# Mutational analysis of a minibinder against dUTP diphosphatase

The target was a dUTP diphosphatase from a viral metagenome.

Target sequence: MATTSFPTFVMFLDSKDTELKEWYKERIQQHNASIRTDPYPNSGFDLATPNYITVPSTVSSTKLITLVKGKMLRSESNVCMGYYMYPRSSISKIPLILSNHVGIIDSGYRGSLTGMFRNLESFEYTIKKYDRLLQVCTGTLEPFLVEMVDSEEELGETSRGSGGFGSTGK

Starting binder sequence: GLKRFLVFLDKAGNQVTRDLIRPDDTPEDIAHVAEHVGNRLREEAGSDDPDDFRAVVRELDPSDAQ

The two are predicted to dock like this:
Amino acid sequence: MATTSFPTFVMFLDSKDTELKEWYKERIQQHNASIRTDPYPNSGFDLATPNYITVPSTVSSTKLITLVKGKMLRSESNVCMGYYMYPRSSISKIPLILSNHVGIIDSGYRGSLTGMFRNLESFEYTIKKYDRLLQVCTGTLEPFLVEMVDSEEELGETSRGSGGFGSTGK
Amino acid sequence: GLKRFLVFLDKAGNQVTRDLIRPDDTPEDIAHVAEHVGNRLREEAGSDDPDDFRAVVRELDPSDAQ
């Protein structure tokens, strides 16, 4: 395969939980190795649930805030692109639905990736720490590499600059 | 079929709520959920009694009220 380059999801974990951070480091290493060697690599990168979250039996949705912030960069460029957050297929085996549908993530979004779940049953359901209910994909489902940075500042400012809406919202 | 639940009981032994236990939940997961939900129930009720809203494991039909 000639000089094929991949998009890159650059993520920051907004958590002091060192166990979760090491979990992501191991997952990233496995993911990137798979992208380079598997002729049929996975289209998504799984997001962990960072702590226990109870979803009550109501019509209201419950947020799963992943504490993952990121940007998707085009191959061999620093140009940010929009991307998706999808449920994983394993969600079909639990009584939850993703009520915010497909998460369309704008190229300048730097907030925490968040799923909205509603409980379809009459009993409570608790999402466990490390459950992988959500995944990040490119818009075309092409394979991509993942990189974790150590600070939110390393994600950079949006293209709107400090004076416009979207530059940290300040 | 039957599934396992953490069933939370008030002091009189009445079921207040239940939370599904998955087949692959570890004992640590079950203990964490029992603590997590029990603490919420006690906070909502204004109870500082650790014996209030205790959890027991039961195997129930998901469609049953009990």

All structures and binding changes below were predicted computationally, and none was measured.

## Round 1: L20E

The binder was first modified by L20E, and its predicted affinity for the target fell. Leu20, on the binder's second strand, had rested against target Phe123 and Tyr125 while its backbone hydrogen-bonded to that of target Glu124. The variant could not be placed reliably on the target. A charged carboxylate was probably a poor substitute for a nonpolar side chain beside these aromatic rings.

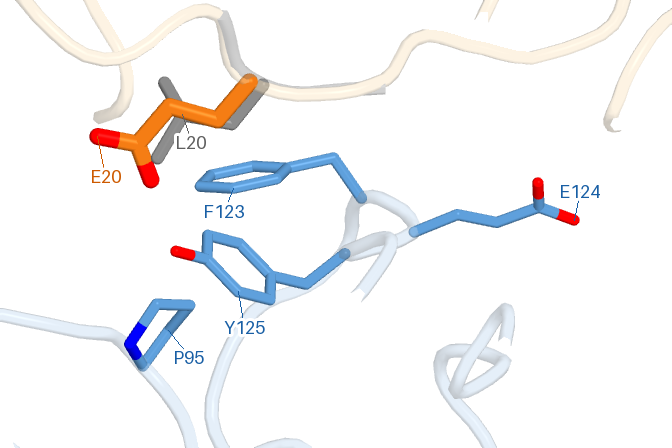
L20E near target Phe123, Glu124 and Tyr125, with the old side chain in gray, the new one in orange and target residues in blue. In every panel, a dashed line is a polar contact in that particular model; the text follows the consensus of the predictions, so the two can differ.

## Round 2: D19Q and R22W

Together, D19Q and R22W appeared to compromise predicted binding severely. In the baseline, binder Asp19 on the second strand hydrogen-bonded to target Thr126. Arg22, in the following loop, lay along target Tyr125 and Lys128, hydrogen-bonded to that tyrosine and formed a salt bridge with target Asp131. No dependable pose emerged for the variant. Tryptophan cannot form that salt bridge, but either mutation could have caused the loss.

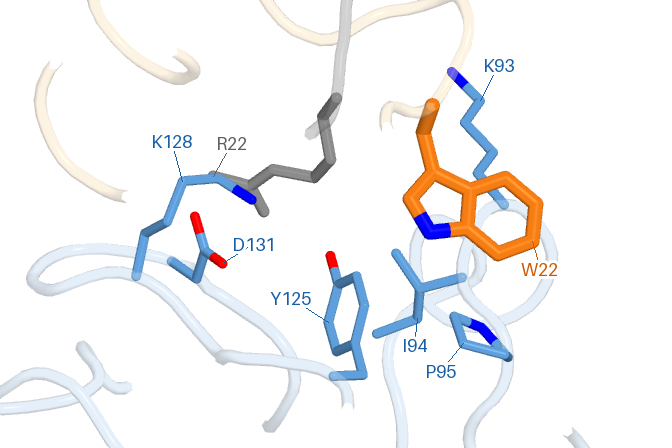
R22W with target Tyr125, Lys128 and Asp131.

## Round 3: R22Y

In the R22Y variant, the modelled interaction with the target was weakened. Its binding position was uncertain, so the new contacts could not be read. Tyrosine can donate a hydrogen bond and offers a broad surface, but it carries no positive charge. This suggested that the pairing of binder Arg22 with target Asp131 was valuable despite the nearby positive charge of target Lys128.

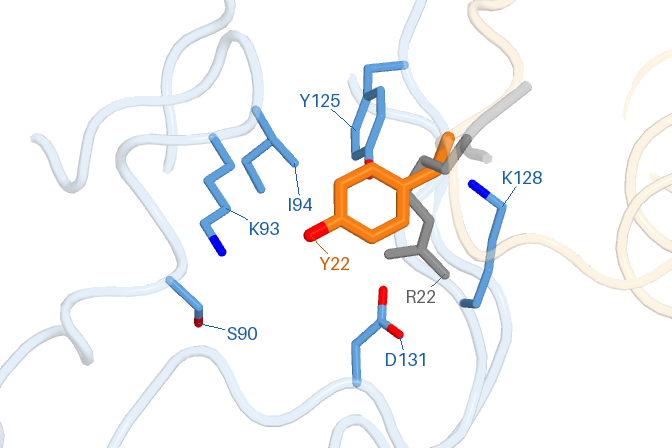
R22Y with target Lys93, Tyr125, Lys128 and Asp131.

## Round 4: R18N and D29F

With R18N and D29F introduced, the binder's expected affinity fell. Arg18 on its second strand had contacted target Phe123 and shared a backbone hydrogen bond with target Glu124. Asp29 on its first helix had hydrogen-bonded to target Tyr52 and touched target Lys128. The variant had no well-defined pose. A bulky phenylalanine may have been ill suited to that polar site, although the two effects could not be separated.

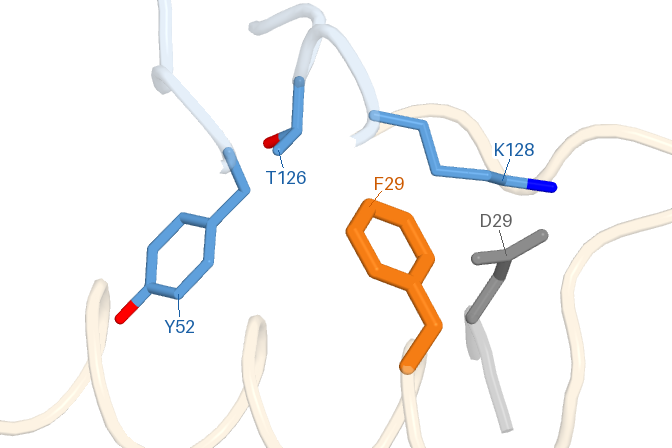
D29F with target Tyr52, Thr126 and Lys128.

## Round 5: F5L

According to the prediction, F5L compromised binding. Phe5, on the binder's first strand, sat against target Phe123, and leucine still reached the same residue. Keeping the contact was therefore not enough. A flat aromatic ring plausibly matched the target's ring better than a smaller, branched aliphatic side chain did.

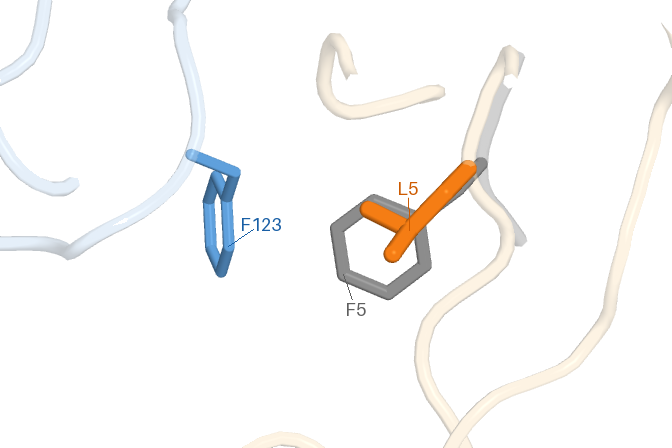
F5L beside target Phe123.

## Round 6: R18H and R40Q

In the variant carrying R18H and R40Q, the predicted interaction was about as strong as before, and the baseline was retained. Binder His18 kept both the contact with target Phe123 and the backbone hydrogen bond to target Glu124, neither of which requires arginine. On the binder's first helix, Gln40 gave up the salt bridge that Arg40 had made with Glu124 and only grazed target Thr54. That bridge seemed dispensable, unless the histidine compensated for it.

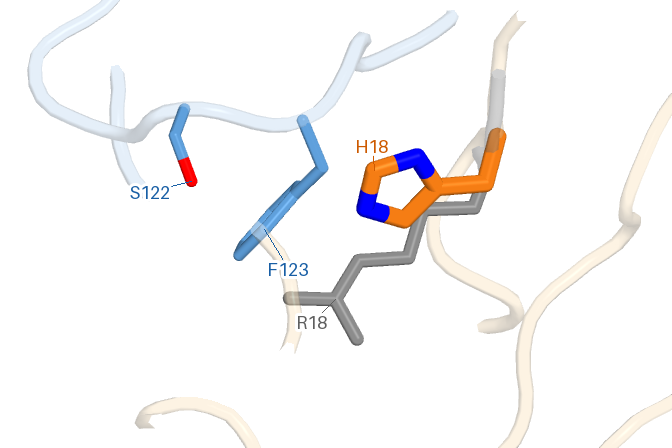
R18H with target Ser122 and Phe123.

## Round 7: F5V

The F5V mutation lowered the binder's computed affinity. Where binder Phe5 had met target Phe123, no replacement contact could be assigned, because the variant's placement was unreliable. Valine is hydrophobic and well suited to strands, but it is short and has no ring, which again pointed to a need for aromatic surface here.

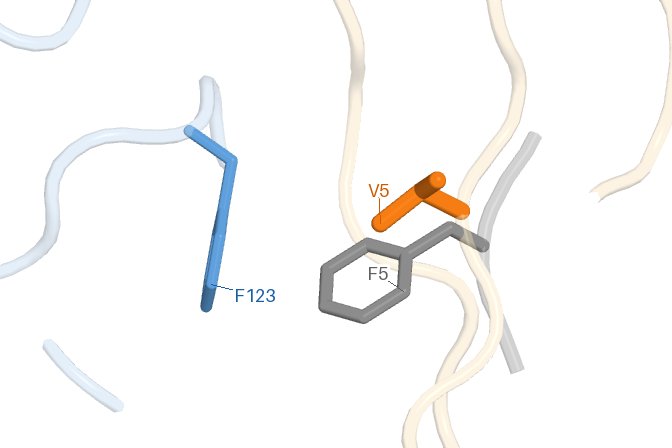
F5V beside target Phe123.

## Round 8: V37E

V37E appeared to boost predicted binding, and the variant became the baseline. Val37, on the binder's first helix, had only brushed target Thr54, Glu124 and Thr126. The new glutamate lay near the like-charged Glu124, while binder Asp19 lost its contact with target Tyr125 and its hydrogen bond to the Thr126 backbone. These changes would ordinarily be unfavorable, so the contacts did not explain the gain.

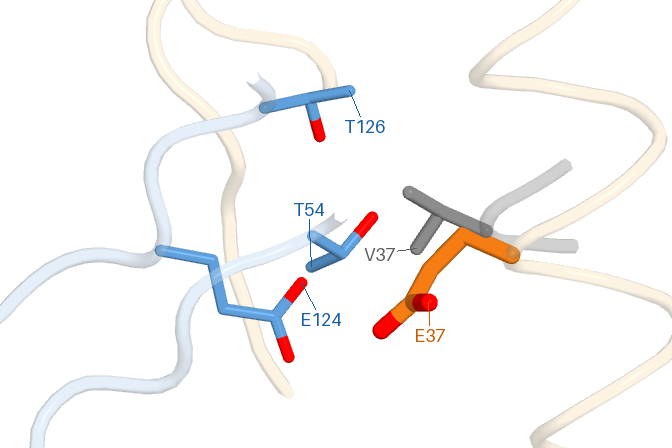
V37E with target Thr54, Glu124 and Thr126.

## Round 9: F5I

In the F5I variant, the modelled interaction was greatly weakened. No trustworthy pose remained to compare with the contact between binder Phe5 and target Phe123. Leucine, valine and isoleucine had now all fallen short of phenylalanine, implying that shape or aromatic character mattered beyond hydrophobicity alone.

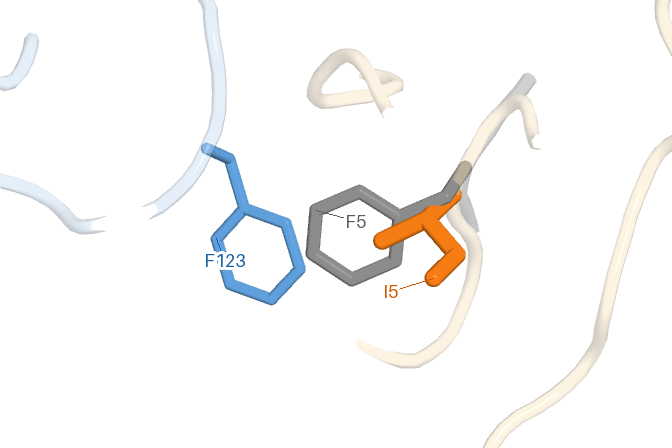
F5I beside target Phe123.

## Round 10: R22D and D25V

When the binder was modified by R22D and D25V, its predicted affinity fell sharply. Both loop residues had formed salt bridges, Arg22 with target Asp131 and Asp25 with target Lys128. The mutations reversed the first charge and removed the second, and the variant could not be positioned with confidence. Lost charge complementarity was a likely cause, though each mutation's share was unknown.

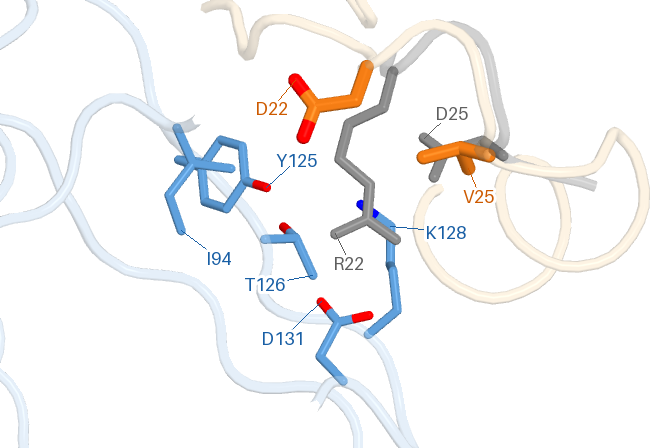
R22D and D25V laid onto the baseline pose, with target Tyr125, Lys128 and Asp131.

## Round 11: H32E and E37V

H32E combined with the reversion E37V appeared to compromise modelled binding. On the binder's first helix, Glu32 stayed against target Tyr52, as histidine had, and added a hydrogen bond to it, while binder Asp29 lost its hold on that tyrosine. Val37 removed the like-charge pairing with target Glu124, and binder Asp19 regained its earlier contacts. The two acids may have competed for Tyr52, but undoing round 8 could also have accounted for the decline.

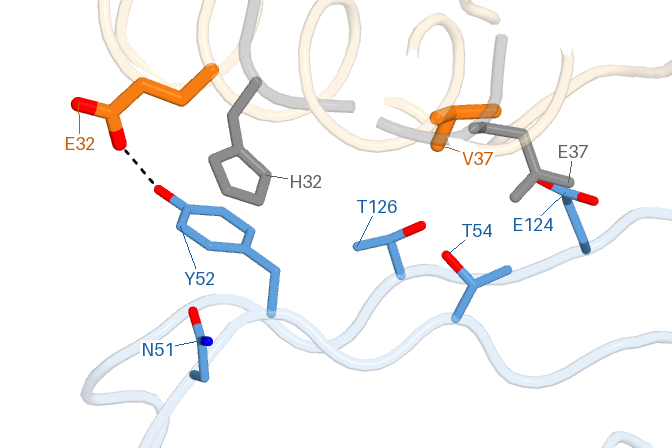
H32E and E37V with target Tyr52, Thr54, Glu124 and Thr126.

## Round 12: E28A

In the E28A variant, the computed interaction was essentially preserved, and the mutation was not carried forward. Glu28 on the binder's first helix had made only glancing contact with target Tyr52, and alanine made no lasting contact. A hydrogen bond from binder Thr17 to target Glu124 also disappeared without evident cost. Position 28 thus appeared peripheral.

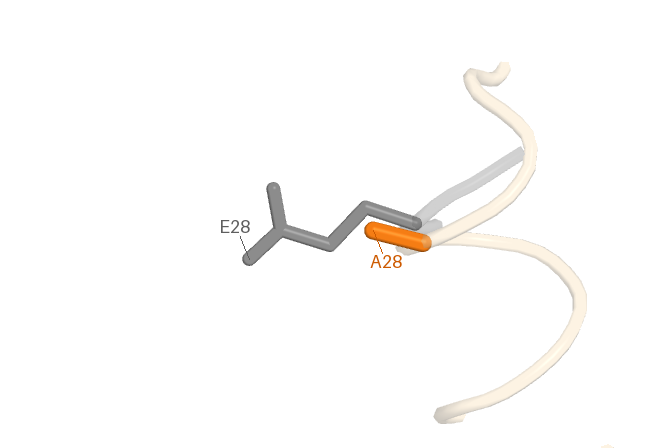
E28A, with no target residue close enough to be drawn.

## Round 13: H36M

Introducing H36M raised the expected affinity, giving a new baseline that also carried V37E. His36, on the binder's first helix, had no persistent target contact in the preceding baseline, whereas methionine settled against target Tyr52. Its flexible, nonpolar chain probably suited the aromatic ring. The binder's loop may also have contributed: Arg22 gained a hydrogen bond to the backbone of target Thr126, and Asp24 gained a backbone hydrogen bond and a salt bridge with target Lys128.

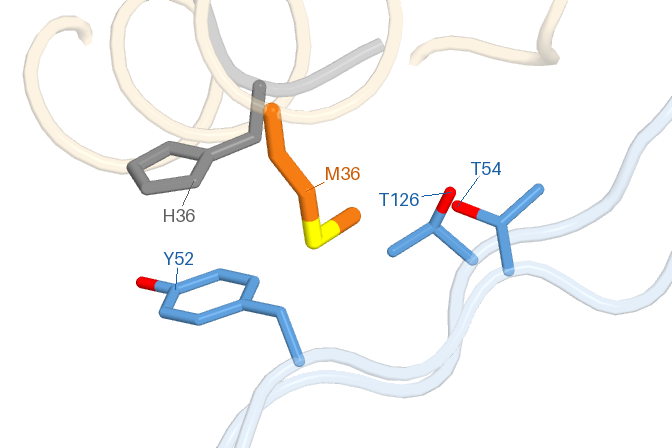
H36M with target Tyr52, Thr54 and Thr126.

## Round 14: Q15I and D29E

The pair Q15I and D29E was predicted to compromise binding. Binder loop position 15 made no stable target contact with either side chain. Binder Glu29 kept the salt bridge to target Lys128 but lost the hydrogen bond and packing that aspartate had made with target Tyr52. The loop hydrogen bonds gained in round 13 also vanished, although binder Arg18 acquired one to target Ser122. The longer acid may have fitted less well, but an effect of Q15I could not be excluded.

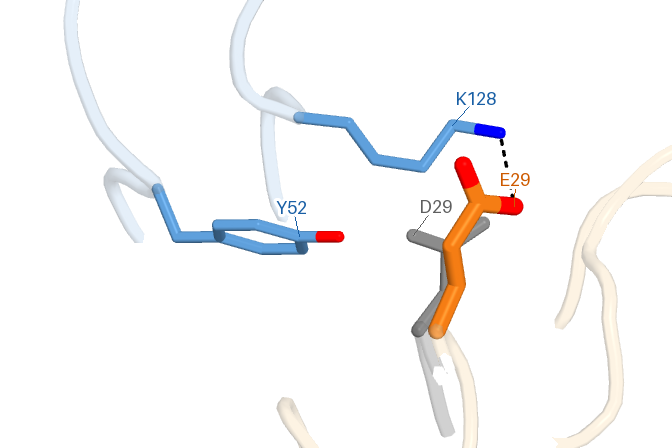
D29E with target Tyr52 and Lys128.

## Round 15: F5Q

In the F5Q variant, the predicted interaction was much weaker. Binder Gln5 did not maintain the contact with target Phe123, and binder Arg22 lost its hydrogen bond to the target Thr126 backbone. New contacts from binder Arg18 to target Ser122, and from binder Asp19 to target Tyr125 and Thr126, did not compensate. A polar amide, like the aliphatic side chains, seemed unable to replace the ring.

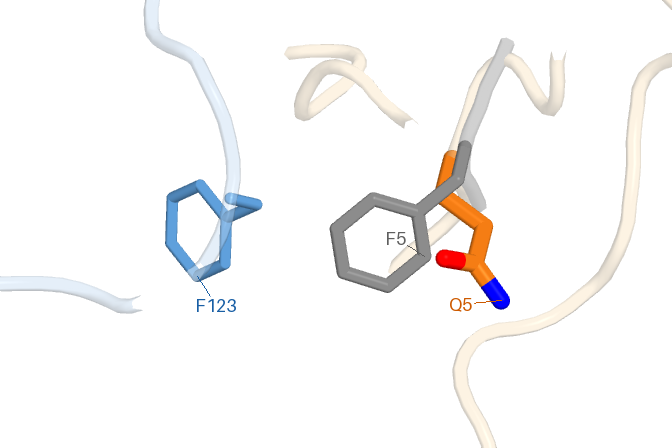
F5Q beside target Phe123.

## Round 16: D19N and E37V

With D19N and E37V, the binder's modelled affinity rose, and both mutations entered the baseline. Binder Asn19 kept aspartate's contact with target Glu124 and its hydrogen bond to target Thr126. Binder Glu37 had by now formed a hydrogen bond to target Thr54, which valine gave up while still touching that residue.

Each mutation removed a negative charge near Glu124, so reduced repulsion was a plausible contributor. It could not be the whole explanation, since glutamate had outperformed valine in round 8. The preference at position 37 may have depended on its neighbors, or D19N may have outweighed a cost of the reversion.

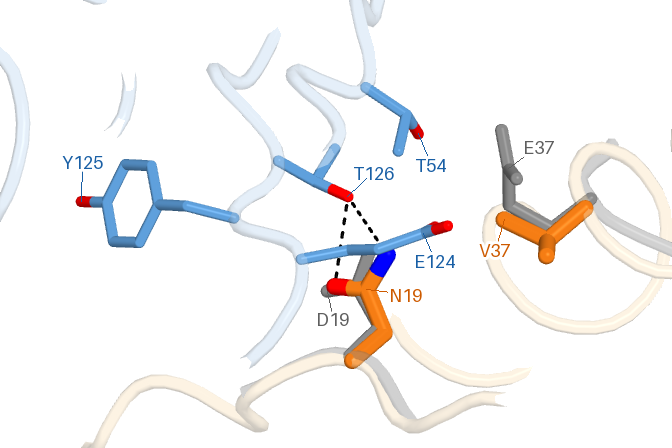
D19N and E37V with target Thr54, Glu124, Tyr125 and Thr126.

## Round 17: G38A

G38A appeared to be neutral for predicted binding and was not adopted. Neither glycine nor alanine at this position of the binder's first helix engaged the target consistently. Alanine generally favors a helix more than glycine does, but any such benefit did not register at the interface.

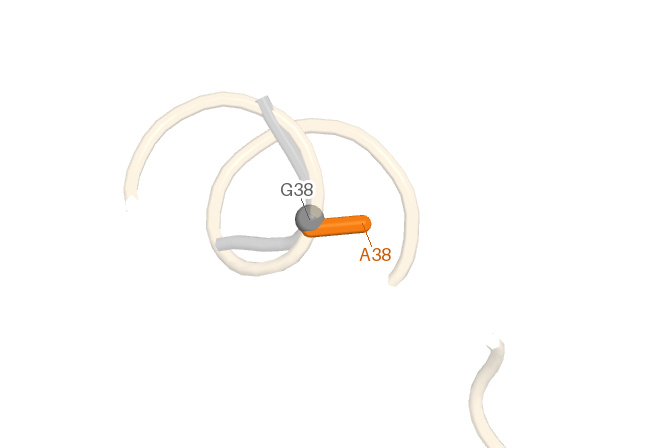
G38A, with no target residue near enough to be shown.

## Round 18: E43R

In the E43R variant, the computed interaction held roughly steady, and the baseline was unchanged. Position 43, on the binder's first helix, had no sustained target contact before or after, which probably explained its tolerance of a charge reversal. Binder Arg22 gained a hydrogen bond to target Tyr125 without a clear benefit.

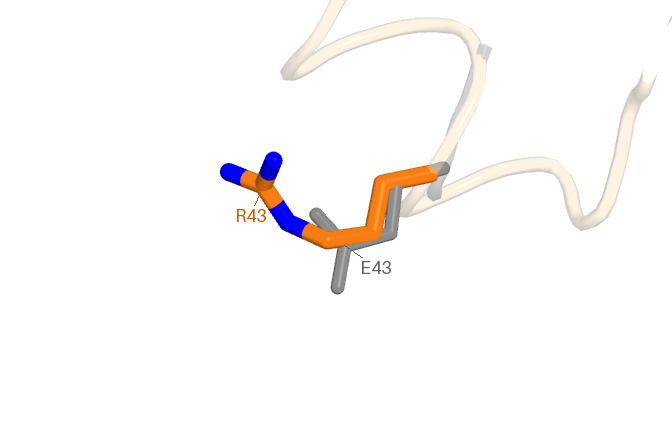
E43R, with no target residue within drawing range.

## Round 19: N19Q and D25Y

After modification by N19Q and D25Y, the binder's predicted affinity fell steeply. Binder Gln19 still hydrogen-bonded to target Thr126 and added a bond to target Glu124. Binder Tyr25 exchanged aspartate's salt bridge with target Lys128 for a hydrogen bond to the Thr126 backbone. Elsewhere, binder Arg22 bonded to target Tyr125, and binder Val37 lost contact with target Thr54. The missing salt bridge or the longer side chain at position 19 may have outweighed the new hydrogen bonds, but neither mutation was tested alone.

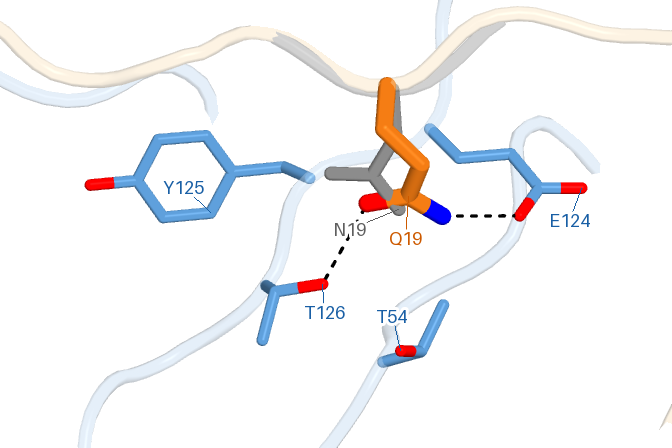
N19Q with target Thr54, Glu124, Tyr125 and Thr126.

## Final design and interface preferences

The best design was the baseline from round 16, which differed from the starting binder by D19N and H36M, position 37 having returned to valine. Its predicted binding was far better than that of the start, and its interface was modelled with confidence.

Final binder sequence: GLKRFLVFLDKAGNQVTRNLIRPDDTPEDIAHVAEMVGNRLREEAGSDDPDDFRAVVRELDPSDAQ

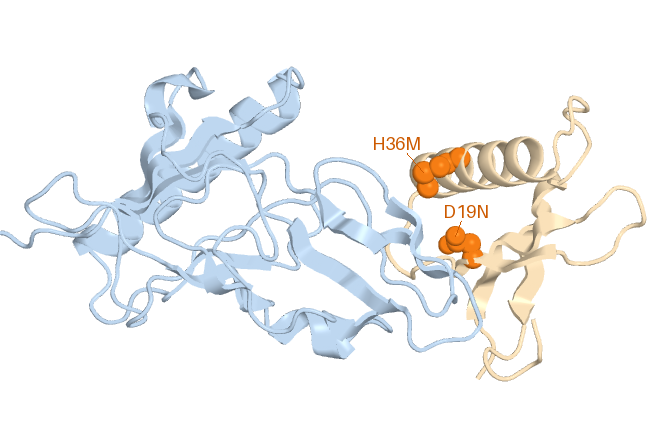
The final complex, with the target in pale blue, the binder in pale orange and the side chains that differ from the start as orange spheres.

The predictions favored a binder that paired its second strand with the backbone of target Glu124, through Arg18 and Leu20, and covered the neighboring aromatic residues. The clearest preference was for phenylalanine at binder position 5, against target Phe123, where every aliphatic or polar replacement tried did worse. Nonpolar leucine was preferred to glutamate at position 20, against target Phe123 and Tyr125. At position 19, the best design used a short, neutral asparagine to hydrogen-bond to target Thr126.

In the binder's loop, the predictions favored complementary charges, with Arg22 facing target Asp131 and with Asp24 and Asp25 facing target Lys128. On the first helix, they favored a flexible, nonpolar methionine at position 36 against target Tyr52, and a short acid at position 29 linking Tyr52 and Lys128. Evidence for positions 19, 25 and 29 came only from paired mutations, and Asp24 was never varied. Binder positions 18, 28, 38, 40 and 43 tolerated some change without gain, while position 37 showed no consistent preference.

The changes to avoid, on these predictions, were removing the ring at binder position 5, placing an acid at position 20 and replacing Arg22, and possibly also giving up the charge of Asp25 or enlarging the side chains at positions 19 and 29.